Client: My target is the mycothiol-dependent maleylpyruvate isomerase metal-binding domain-containing protein, possibly just one domain of it: MDDLLVDINLDRAEICWETALRRVSGANLHSPSGCREWTNEQLINHLIGGGLRYEKLLAQCSPAEVEATRGQNHLGDDRLEAFWSQERAFRRLVGECDLGAQVSHRIGRITGHQLVRMRILELALHAADLSAGTGDKWPIDDELAEYISTHLGELIADLGSAGGYAAPRPEPGAGASHAQRVLNVSGR

My starting design is a 66-residue minibinder: MSASSQDFNRSQRDKLIEAILDAQEAGGLAGMPRDEERAILRKYPNYDLQMALAMLGLSAKEVLAR

This is the structural model for those sequences.
């Protein structure tokens, strides 16, 4: 049902990110990404670290345990293995936990269900940011783009109103792809 | 082209951090002394401050306009 659709699109978002990640080389690792405050290396570290923090939130770890992950280097010697090792740990918790339960009080009234939707957005949108950093096109598939544009638009707007994204671009014309709609609404 | 987060200077970050701390206390969410929480938030990248604002229902634009 909705959980199956979320799980399928989490898979798609992980593949989207992996595709962008495979394009990173020593030649562009230290170059600016699509996120102004980060190089490609820093963006990758943020994305992996974010998965670790989400895993700890699902596991009901204390705020101190979650915050202890910050400032760490998550990349190791093999960026792809570092990503998948952490993502598999996160996915294990997604499969085991009651996603209807609230995670940490410190971050307000957020459930595991919302964390998974936020992870989908993080993977997909940062795949665009990383692709910009390597000079490549966003490797989003049509189905993921449609899911985000039709089911996660409110979440993107809420994050943007809190100042989490750059200002949205004007609505594209009627023939625009779902991928273009997502870029516009997320200010990319 | 700017992709994702606003650039907050030090003064703006301080205002945002105090608003986060106020909201945590008002919501009964404070799990540690305020000075410890402030020190943690000062280490956040701007992206993570924005995410904290979003999760607490705060608007950076509104806070900075004060």
């Amino acid at each position: 049902m909705d959980d199956l659709l979320v799980d399928i699109n989490l898979d798609r978002a992980e593949i989207c990110w992996e595709t962008a990640l495979r394009r990173v080389s020593g030649a562009n690792l230290h170059s600016p990404s699509g996120c102004r405050e980060w190089t490609n290396e820093q963006l990758i570290n943020h994305l992996i670290g974010g998965g670790l923090r989400y895993e700890k939130l699902l596991a009901q770890c204390s705020p101190a345990e979650v915050e202890a992950t910050r400032g760490q280097n998550h990349l190791g010697d093999d960026r792809l293995e570092a990503f998948w090792s952490q993502e598999r740990a996160f996915r294990r918790l997604v499969g085991e936990c009651d996603l209807g339960a609230q995670v940490s009080h410190r971050i307000g009234r957020i459930t595991g269900h919302q964390l998974v939707r936020m992870r989908i957005l993080e993977l997909a949108l940062h795949a665009a940011d990383l692709s910009a950093g390597t000079g490549d096109k966003w490797p989003i598939d049509d189905e993921l783009a449609e899911y985000i544009s039709t089911h996660l638009g409110e979440l993107i707007a809420d994050l943007g109103s809190a100042g989490g994204y750059a200002a949205p671009r004007p609505e594209p014309g009627a023939g625009a792809s779902h991928a273009q709609r997502v870029l516009n609404v997320s200010g990319r | 082209m700017s992709a994702s987060s606003q650039d907050f200077n030090r003064s703006q970050r301080d205002k945002l951090i105090e608003a986060i701390l106020d909201a945590q206390e008002a919501g009964g969410l404070a799990g540690m002394p305020r000075d410890e929480e402030r020190a943690i938030l000062r280490k956040y990248p701007n992206y993570d401050l924005q995410m904290a604002l979003a999760m607490l229902g705060l608007s950076a634009k509104e806070v900075l306009a004060r």

How does it sit?

Consultant: The structures and binding changes I describe all come from computation, and no measurement confirms them. The binder's third helix lies across the target, with its Y47 against target W38, H46 and H126, and its M55 against target I107, I110 and M118. Binder D7, E37 and D48 form salt bridges with target R36, R106 and R70, respectively.

Client: I only have budget for variants that improve binding. Does A to S at position 3 qualify? That loop alanine grazes target G34, A166 and G187.

Consultant: It doesn't; predicted binding is flat. Serine hydrogen-bonds to the backbone of target R36, perhaps only replacing a bond to water. The parent sequence, meaning the best design so far, stays.

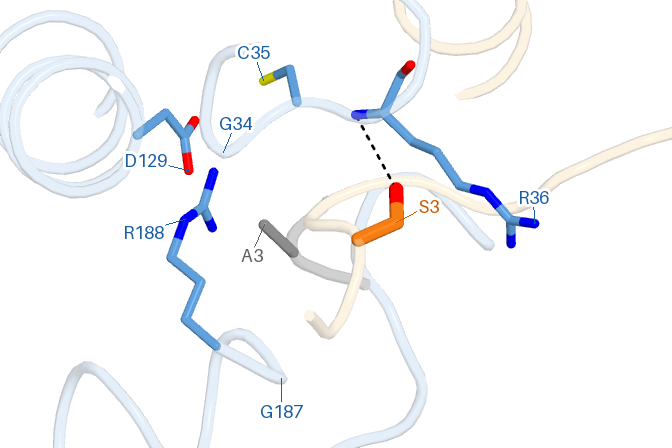
A to S at position 3 near target G34, R36 and D129, with the old side chain gray, the new one orange and target residues blue. Only one of the repeated predictions is pictured each time, with dashes for its possible hydrogen bonds; the text counts only contacts that most of the models share.

Client: My claim is that A to L at position 60, where the fourth helix brushes target A162, makes a better binder. Agree or disagree?

Consultant: Agree, it is predicted to bind better. Leucine reaches target G163, plausibly covering surface that alanine leaves open, and binder S4 gains contact with target R188. This becomes the parent sequence.

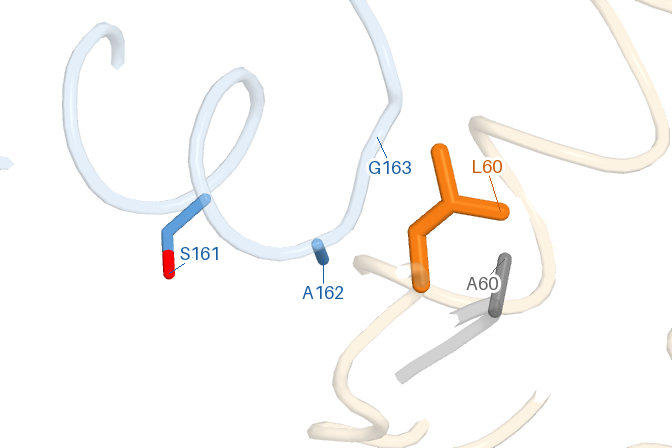
A to L at position 60, beside target S161, A162 and G163.

Client: What would you anticipate from S to A at position 4? The serine hydrogen-bonds to target D129, touches R188, and pairs backbones with G34 and A166.

Consultant: Essentially no change in modelled binding. Alanine rests against target C35, while binder S5 gains a hydrogen bond to target E37, which may offset the losses. S4 stays.

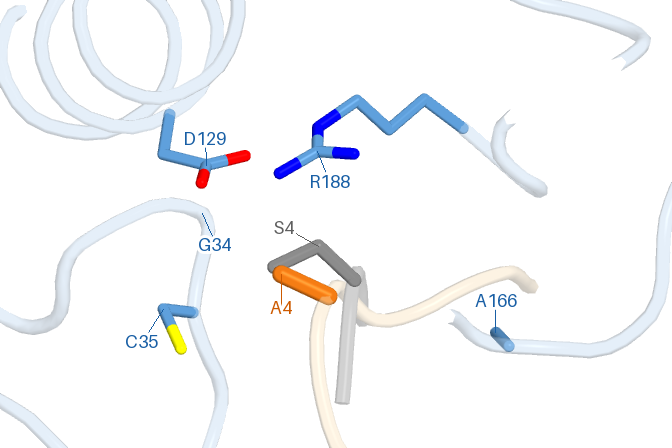
S to A at position 4, near target C35, D129 and R188.

Client: Does A to K at position 3, with S to G at position 5, merit my budget? The alanine now leans on target R36; the serine skims target R36, E37 and A166.

Consultant: It does; predicted binding goes up. Lysine hydrogen-bonds to the target's S33 backbone and lies along G34 and R36. Binder G5 and S4 both gain backbone hydrogen bonds to R36. Glycine's flexibility may help the loop settle, but neither substitution can be credited alone. Both join the parent sequence.

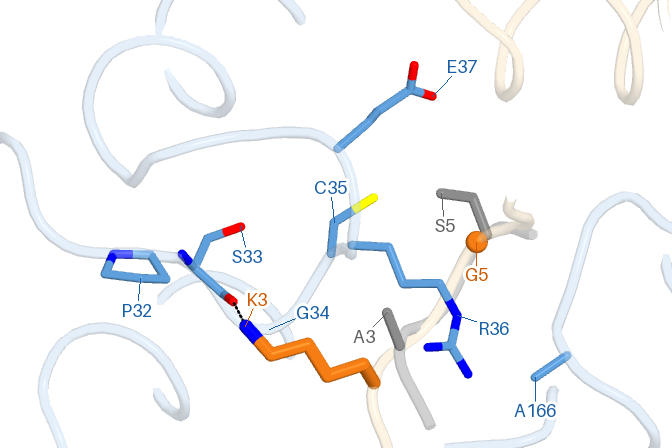
A to K at position 3 and S to G at position 5, by target S33, G34 and R36.

Client: Suppose I claim that L to D at position 56 improves binding. This third-helix leucine contacts target I107.

Consultant: I disagree; it is predicted to bind far worse, with no reliable placement on the target. A charge beside isoleucine probably gives up water without finding a partner. L56 stays.

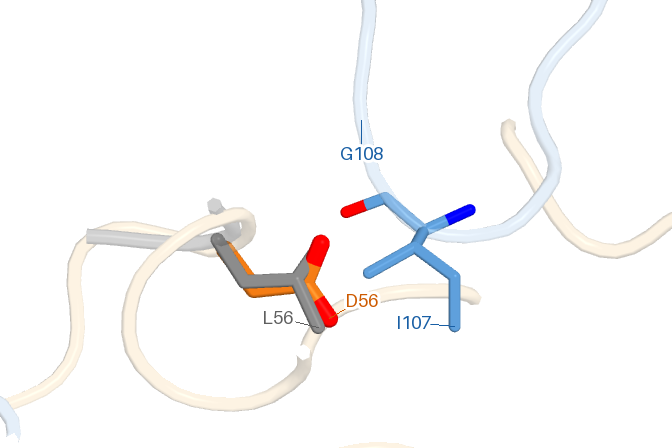
L to D at position 56, overlaid on the earlier pose near target I107 and G108.

Client: What do you expect from L to Y at position 29, a loop residue touching target R109?

Consultant: A predicted improvement. Tyrosine sits against target P63 and R106, although binder G27 loses its backbone hydrogen bond to R109. An aromatic face suits proline rings and arginine side chains, which may explain the gain. Y29 is carried forward.

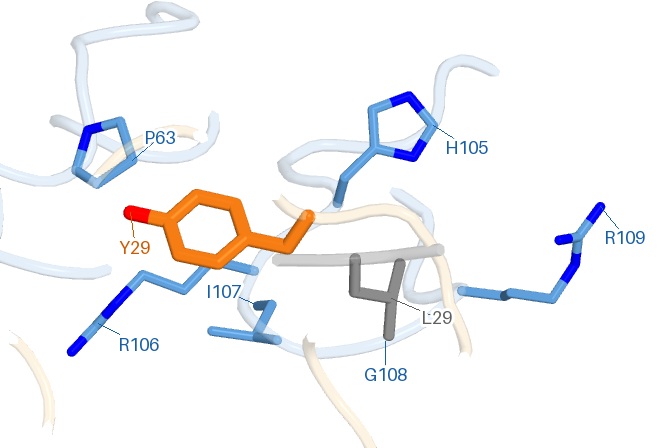
L to Y at position 29, among target P63, R106 and R109.

Client: Is P to E at position 45 worth paying for? The proline, just before the third helix, rests on target W38.

Consultant: No; computed binding is level. Glutamate keeps that contact and adds a hydrogen bond to W38, while binder D7 loses contact with target R36. Gains and losses may cancel, and P45 stays.

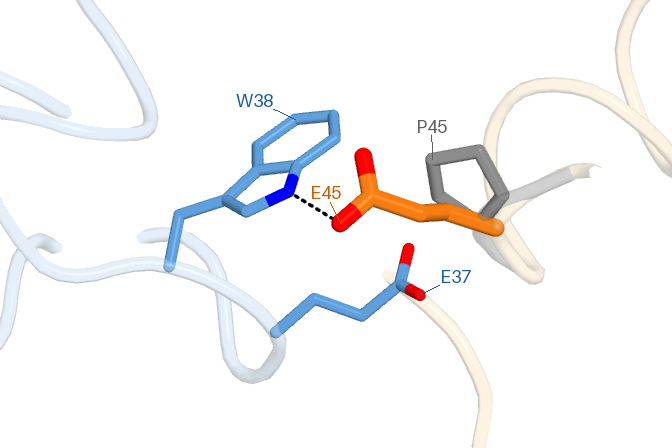
P to E at position 45, beside target E37 and W38.

Client: I say D to N at position 7, where the loop lies against target R36, makes a better binder. Agreed?

Consultant: No, predicted binding is worse. Asparagine hardly reaches R36, presumably because it lacks the attracting negative charge. Elsewhere, binder M1 gains target A128 and binder Y29 loses target P63. D7 stays.

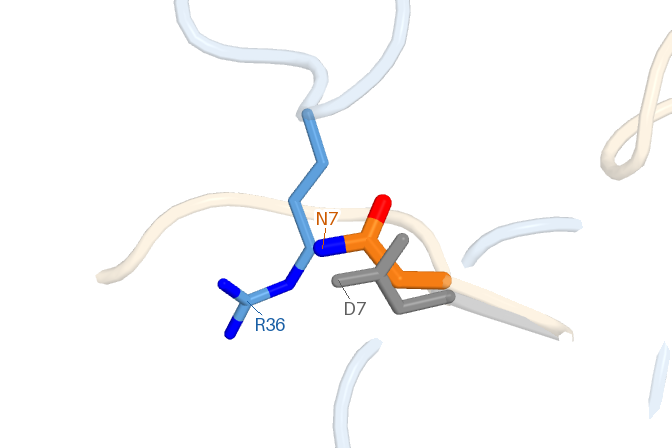
D to N at position 7, next to target R36.

Client: How about D to E at position 48 with L to M at position 60? The aspartate forms a salt bridge with target R70; the leucine now only skirts target S161, A162 and G163.

Consultant: I expect a large decline. Glutamate keeps R70, adds a salt bridge to target R53 and hydrogen-bonds to target H46. Methionine touches G163, while binder Y29 loses target P63. These mostly richer contacts don't explain the drop, and neither substitution is isolated. Both are discarded.

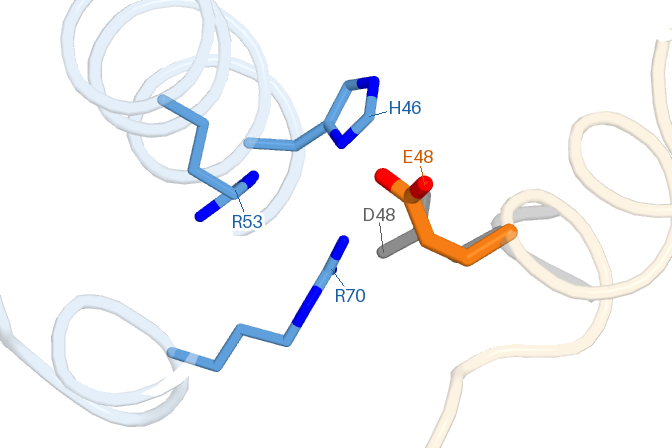
D to E at position 48, among target H46, R53 and R70.

Client: Would you fund M to L at position 1 with Y to Q at position 47? The methionine grazes target R188. The tyrosine nestles among target W38, H46, E122 and H126, hydrogen-bonding to E122 and, through its backbone, to target E37.

Consultant: No; predicted binding falls steeply, and no dependable pose emerges. Losing the well-surrounded aromatic ring is the likelier cause, though the pairing leaves that unproven. The parent sequence stands.

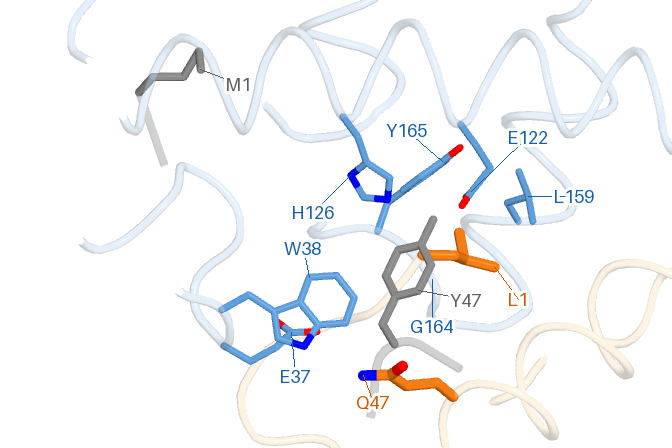
Y to Q at position 47 and M to L at position 1, with target W38, E122 and H126.

Client: Agree or disagree: P to R at position 45, replacing the proline against target W38, improves binding.

Consultant: Disagree; modelled binding is far worse, and the binder's placement becomes uncertain. Since glutamate is tolerated, proline itself isn't essential. Arginine's length or positive charge may be the trouble on this arginine-rich target. We keep proline.

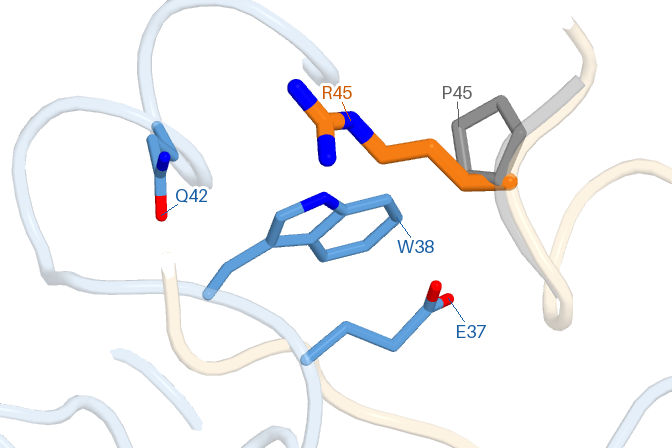
P to R at position 45, superposed on the earlier pose near target E37, W38 and Q42.

Client: What would D to L at position 48 do, given the aspartate's salt bridge with target R70?

Consultant: It brings a large predicted decline, without a credible pose. Leucine cannot pair with arginine and probably puts a hydrophobic group where polar partners are needed. It isn't adopted.

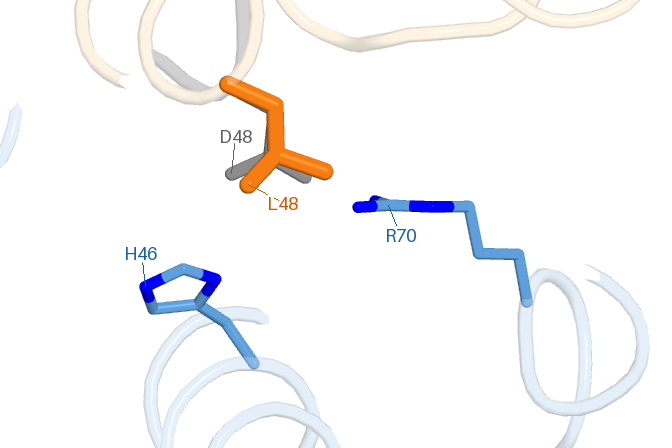
D to L at position 48, placed on the earlier pose by target H46 and R70.

Client: Does S to E at position 4 with Y to L at position 47 qualify for funding? The serine bonds to target G34, R36 and D129 and touches R188; the tyrosine sits among target W38, H46, E122 and H126.

Consultant: It doesn't; computed binding drops sharply, with no settled arrangement. Glutamate could repel D129, and leucine offers neither a ring nor a hydroxyl for E122. Either could be responsible, and neither is kept.

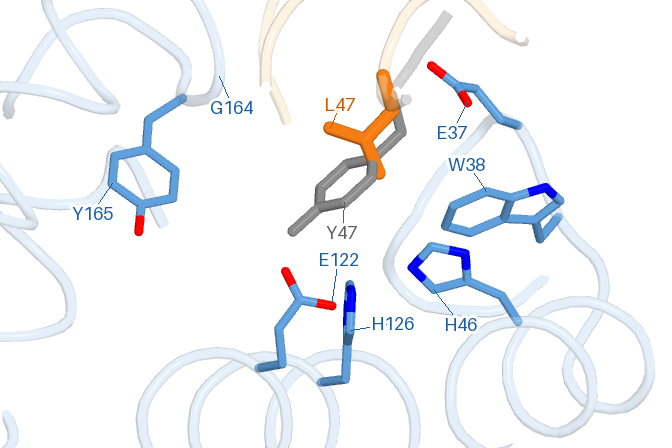
Y to L at position 47, amid target W38, H46, E122 and H126.

Client: My next claim is that D to N at position 48, the partner of target R70, gives a better binder.

Consultant: I disagree; it is predicted to be far worse and finds no convincing pose. Asparagine nearly matches aspartate's shape, so charge appears to matter. Glutamate's decline alongside another substitution leaves open whether length matters too. D48 stays.

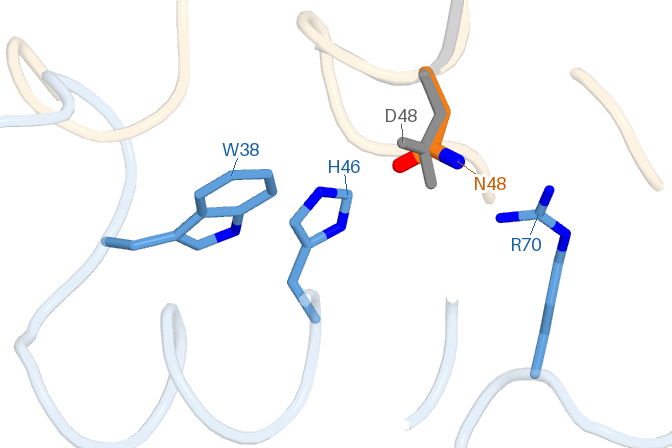
D to N at position 48, set on the earlier pose near target W38, H46 and R70.

Client: What do you foresee for Y to L at position 29 with Q to A at position 50? The tyrosine contacts target P63 and R106. The glutamine lies over target G163 and G164, hydrogen-bonding to the G163 backbone.

Consultant: A steep predicted decline, leaving the pose unresolved. Restoring leucine undoes an earlier gain, but earlier designs dock with it, so I suspect losing the glutamine adds to the damage. The parent sequence is unchanged.

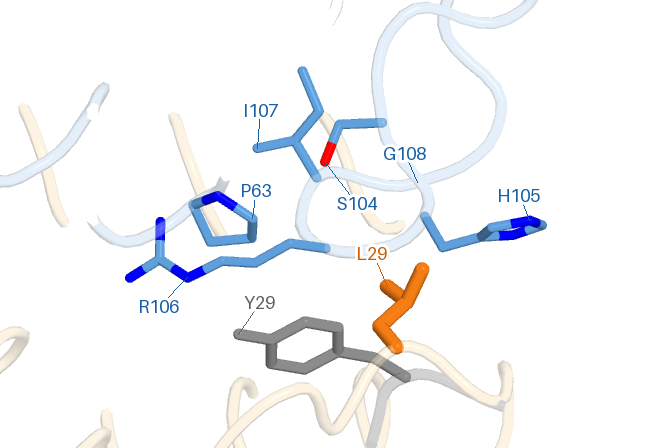
Y to L at position 29, laid over the earlier pose by target P63 and R106.

Client: Should I spend on Y to M at position 44 with Q to E at position 50? This loop tyrosine hydrogen-bonds to target E67 and R106 and contacts R70; the glutamine bonds to the target's G163 backbone.

Consultant: No; expected binding is far lower, with no trustworthy pose. Methionine lacks the hydroxyl, and glutamate cannot donate a hydrogen bond to a backbone carbonyl. Both are plausible causes, and neither goes forward.

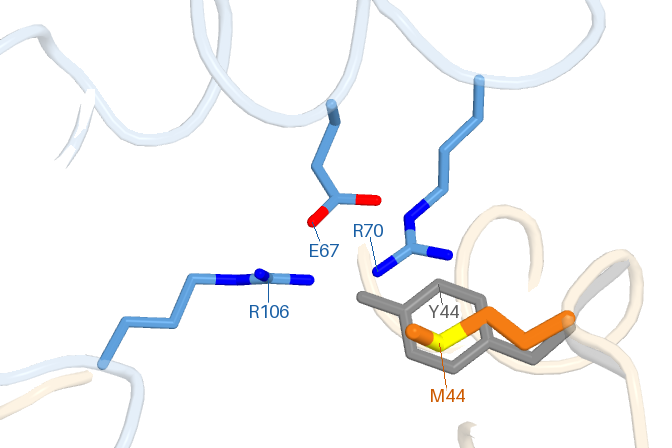
Y to M at position 44, mapped onto the earlier pose near target E67, R70 and R106.

Client: I propose that L to W at position 58, a loop residue just brushing target A162, binds better. Do you agree?

Consultant: No, it is predicted to bind far worse, and its position on the target is unclear. So slight a contact doesn't explain this; the bulky ring might disturb the binder's own fold. L58 stays.

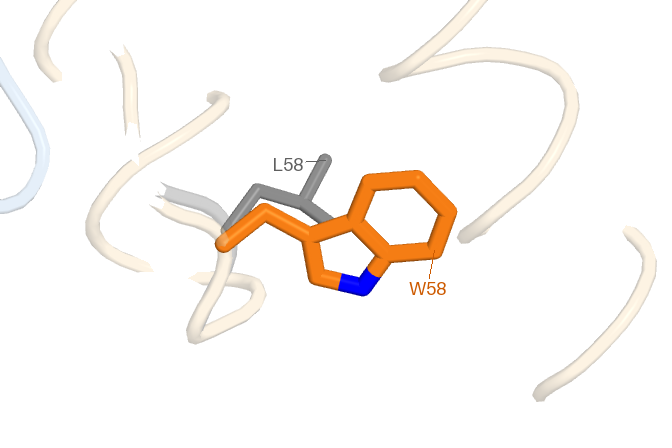
L to W at position 58 on the earlier pose, with no target residue close enough to draw.

Client: And what would you anticipate from P to S at position 45, again the proline on target W38?

Consultant: A large decline in predicted binding. Serine makes no lasting target contact, the pose shifts, and binder M55 loses target I110. Serine may be too short to cover W38 as proline and glutamate do, so it is left out.

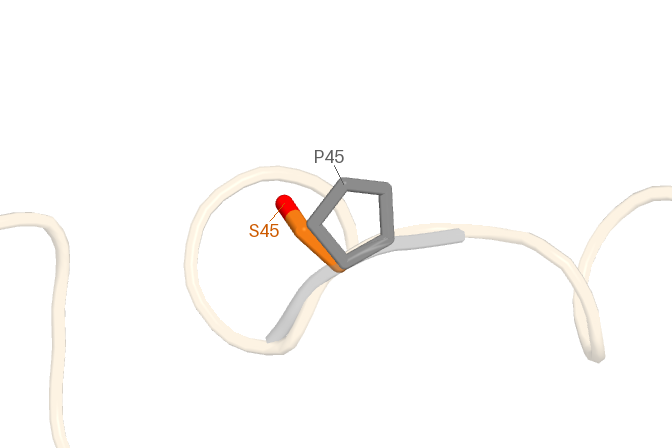
P to S at position 45, with the old binder laid onto the new pose and no target residue near enough to draw.

Client: Which design comes out best overall?

Consultant: The one with A to K at position 3, S to G at position 5, L to Y at position 29 and A to L at position 60. It is predicted to bind far better than the start, with a confidently modelled interface: MSKSGQDFNRSQRDKLIEAILDAQEAGGYAGMPRDEERAILRKYPNYDLQMALAMLGLSLKEVLAR

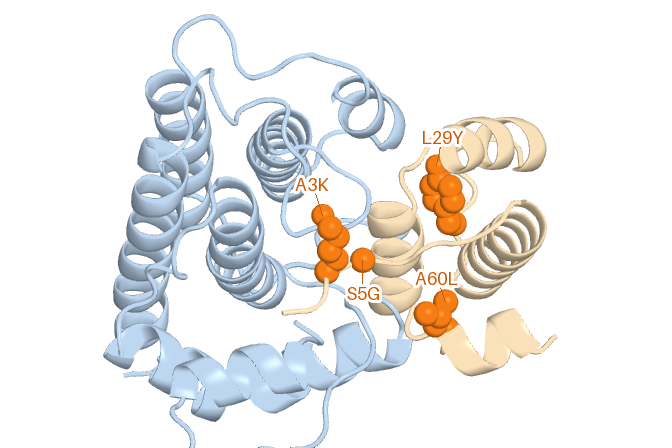
The final complex, with the target pale blue, the binder pale orange and side chains that differ from the start as orange spheres.

Client: So what does this target want from a binder?

Consultant: The predictions favor an interface built around the third helix and the loop before it. That means aspartate at 48 for target R70, hydrophobic side chains at 55 and 56 against target I107, and proline or glutamate at 45 against target W38. They also support keeping Y44, Y47 and Q50 for their close fit and hydrogen bonds, although those change only in paired substitutions.

Around that core, they favor an aromatic ring at 29 against target P63 and R106, K3 with G5 along target S33 to R36, and a negative charge at 7 near R36. Leucine beats alanine at 60, though its contact ends up faint.

They argue against neutralizing D7 or D48, putting aspartate at 56, arginine or serine at 45, or a bulky ring at 58. An added hydrogen bond or salt bridge is not, by itself, a sign of better predicted binding.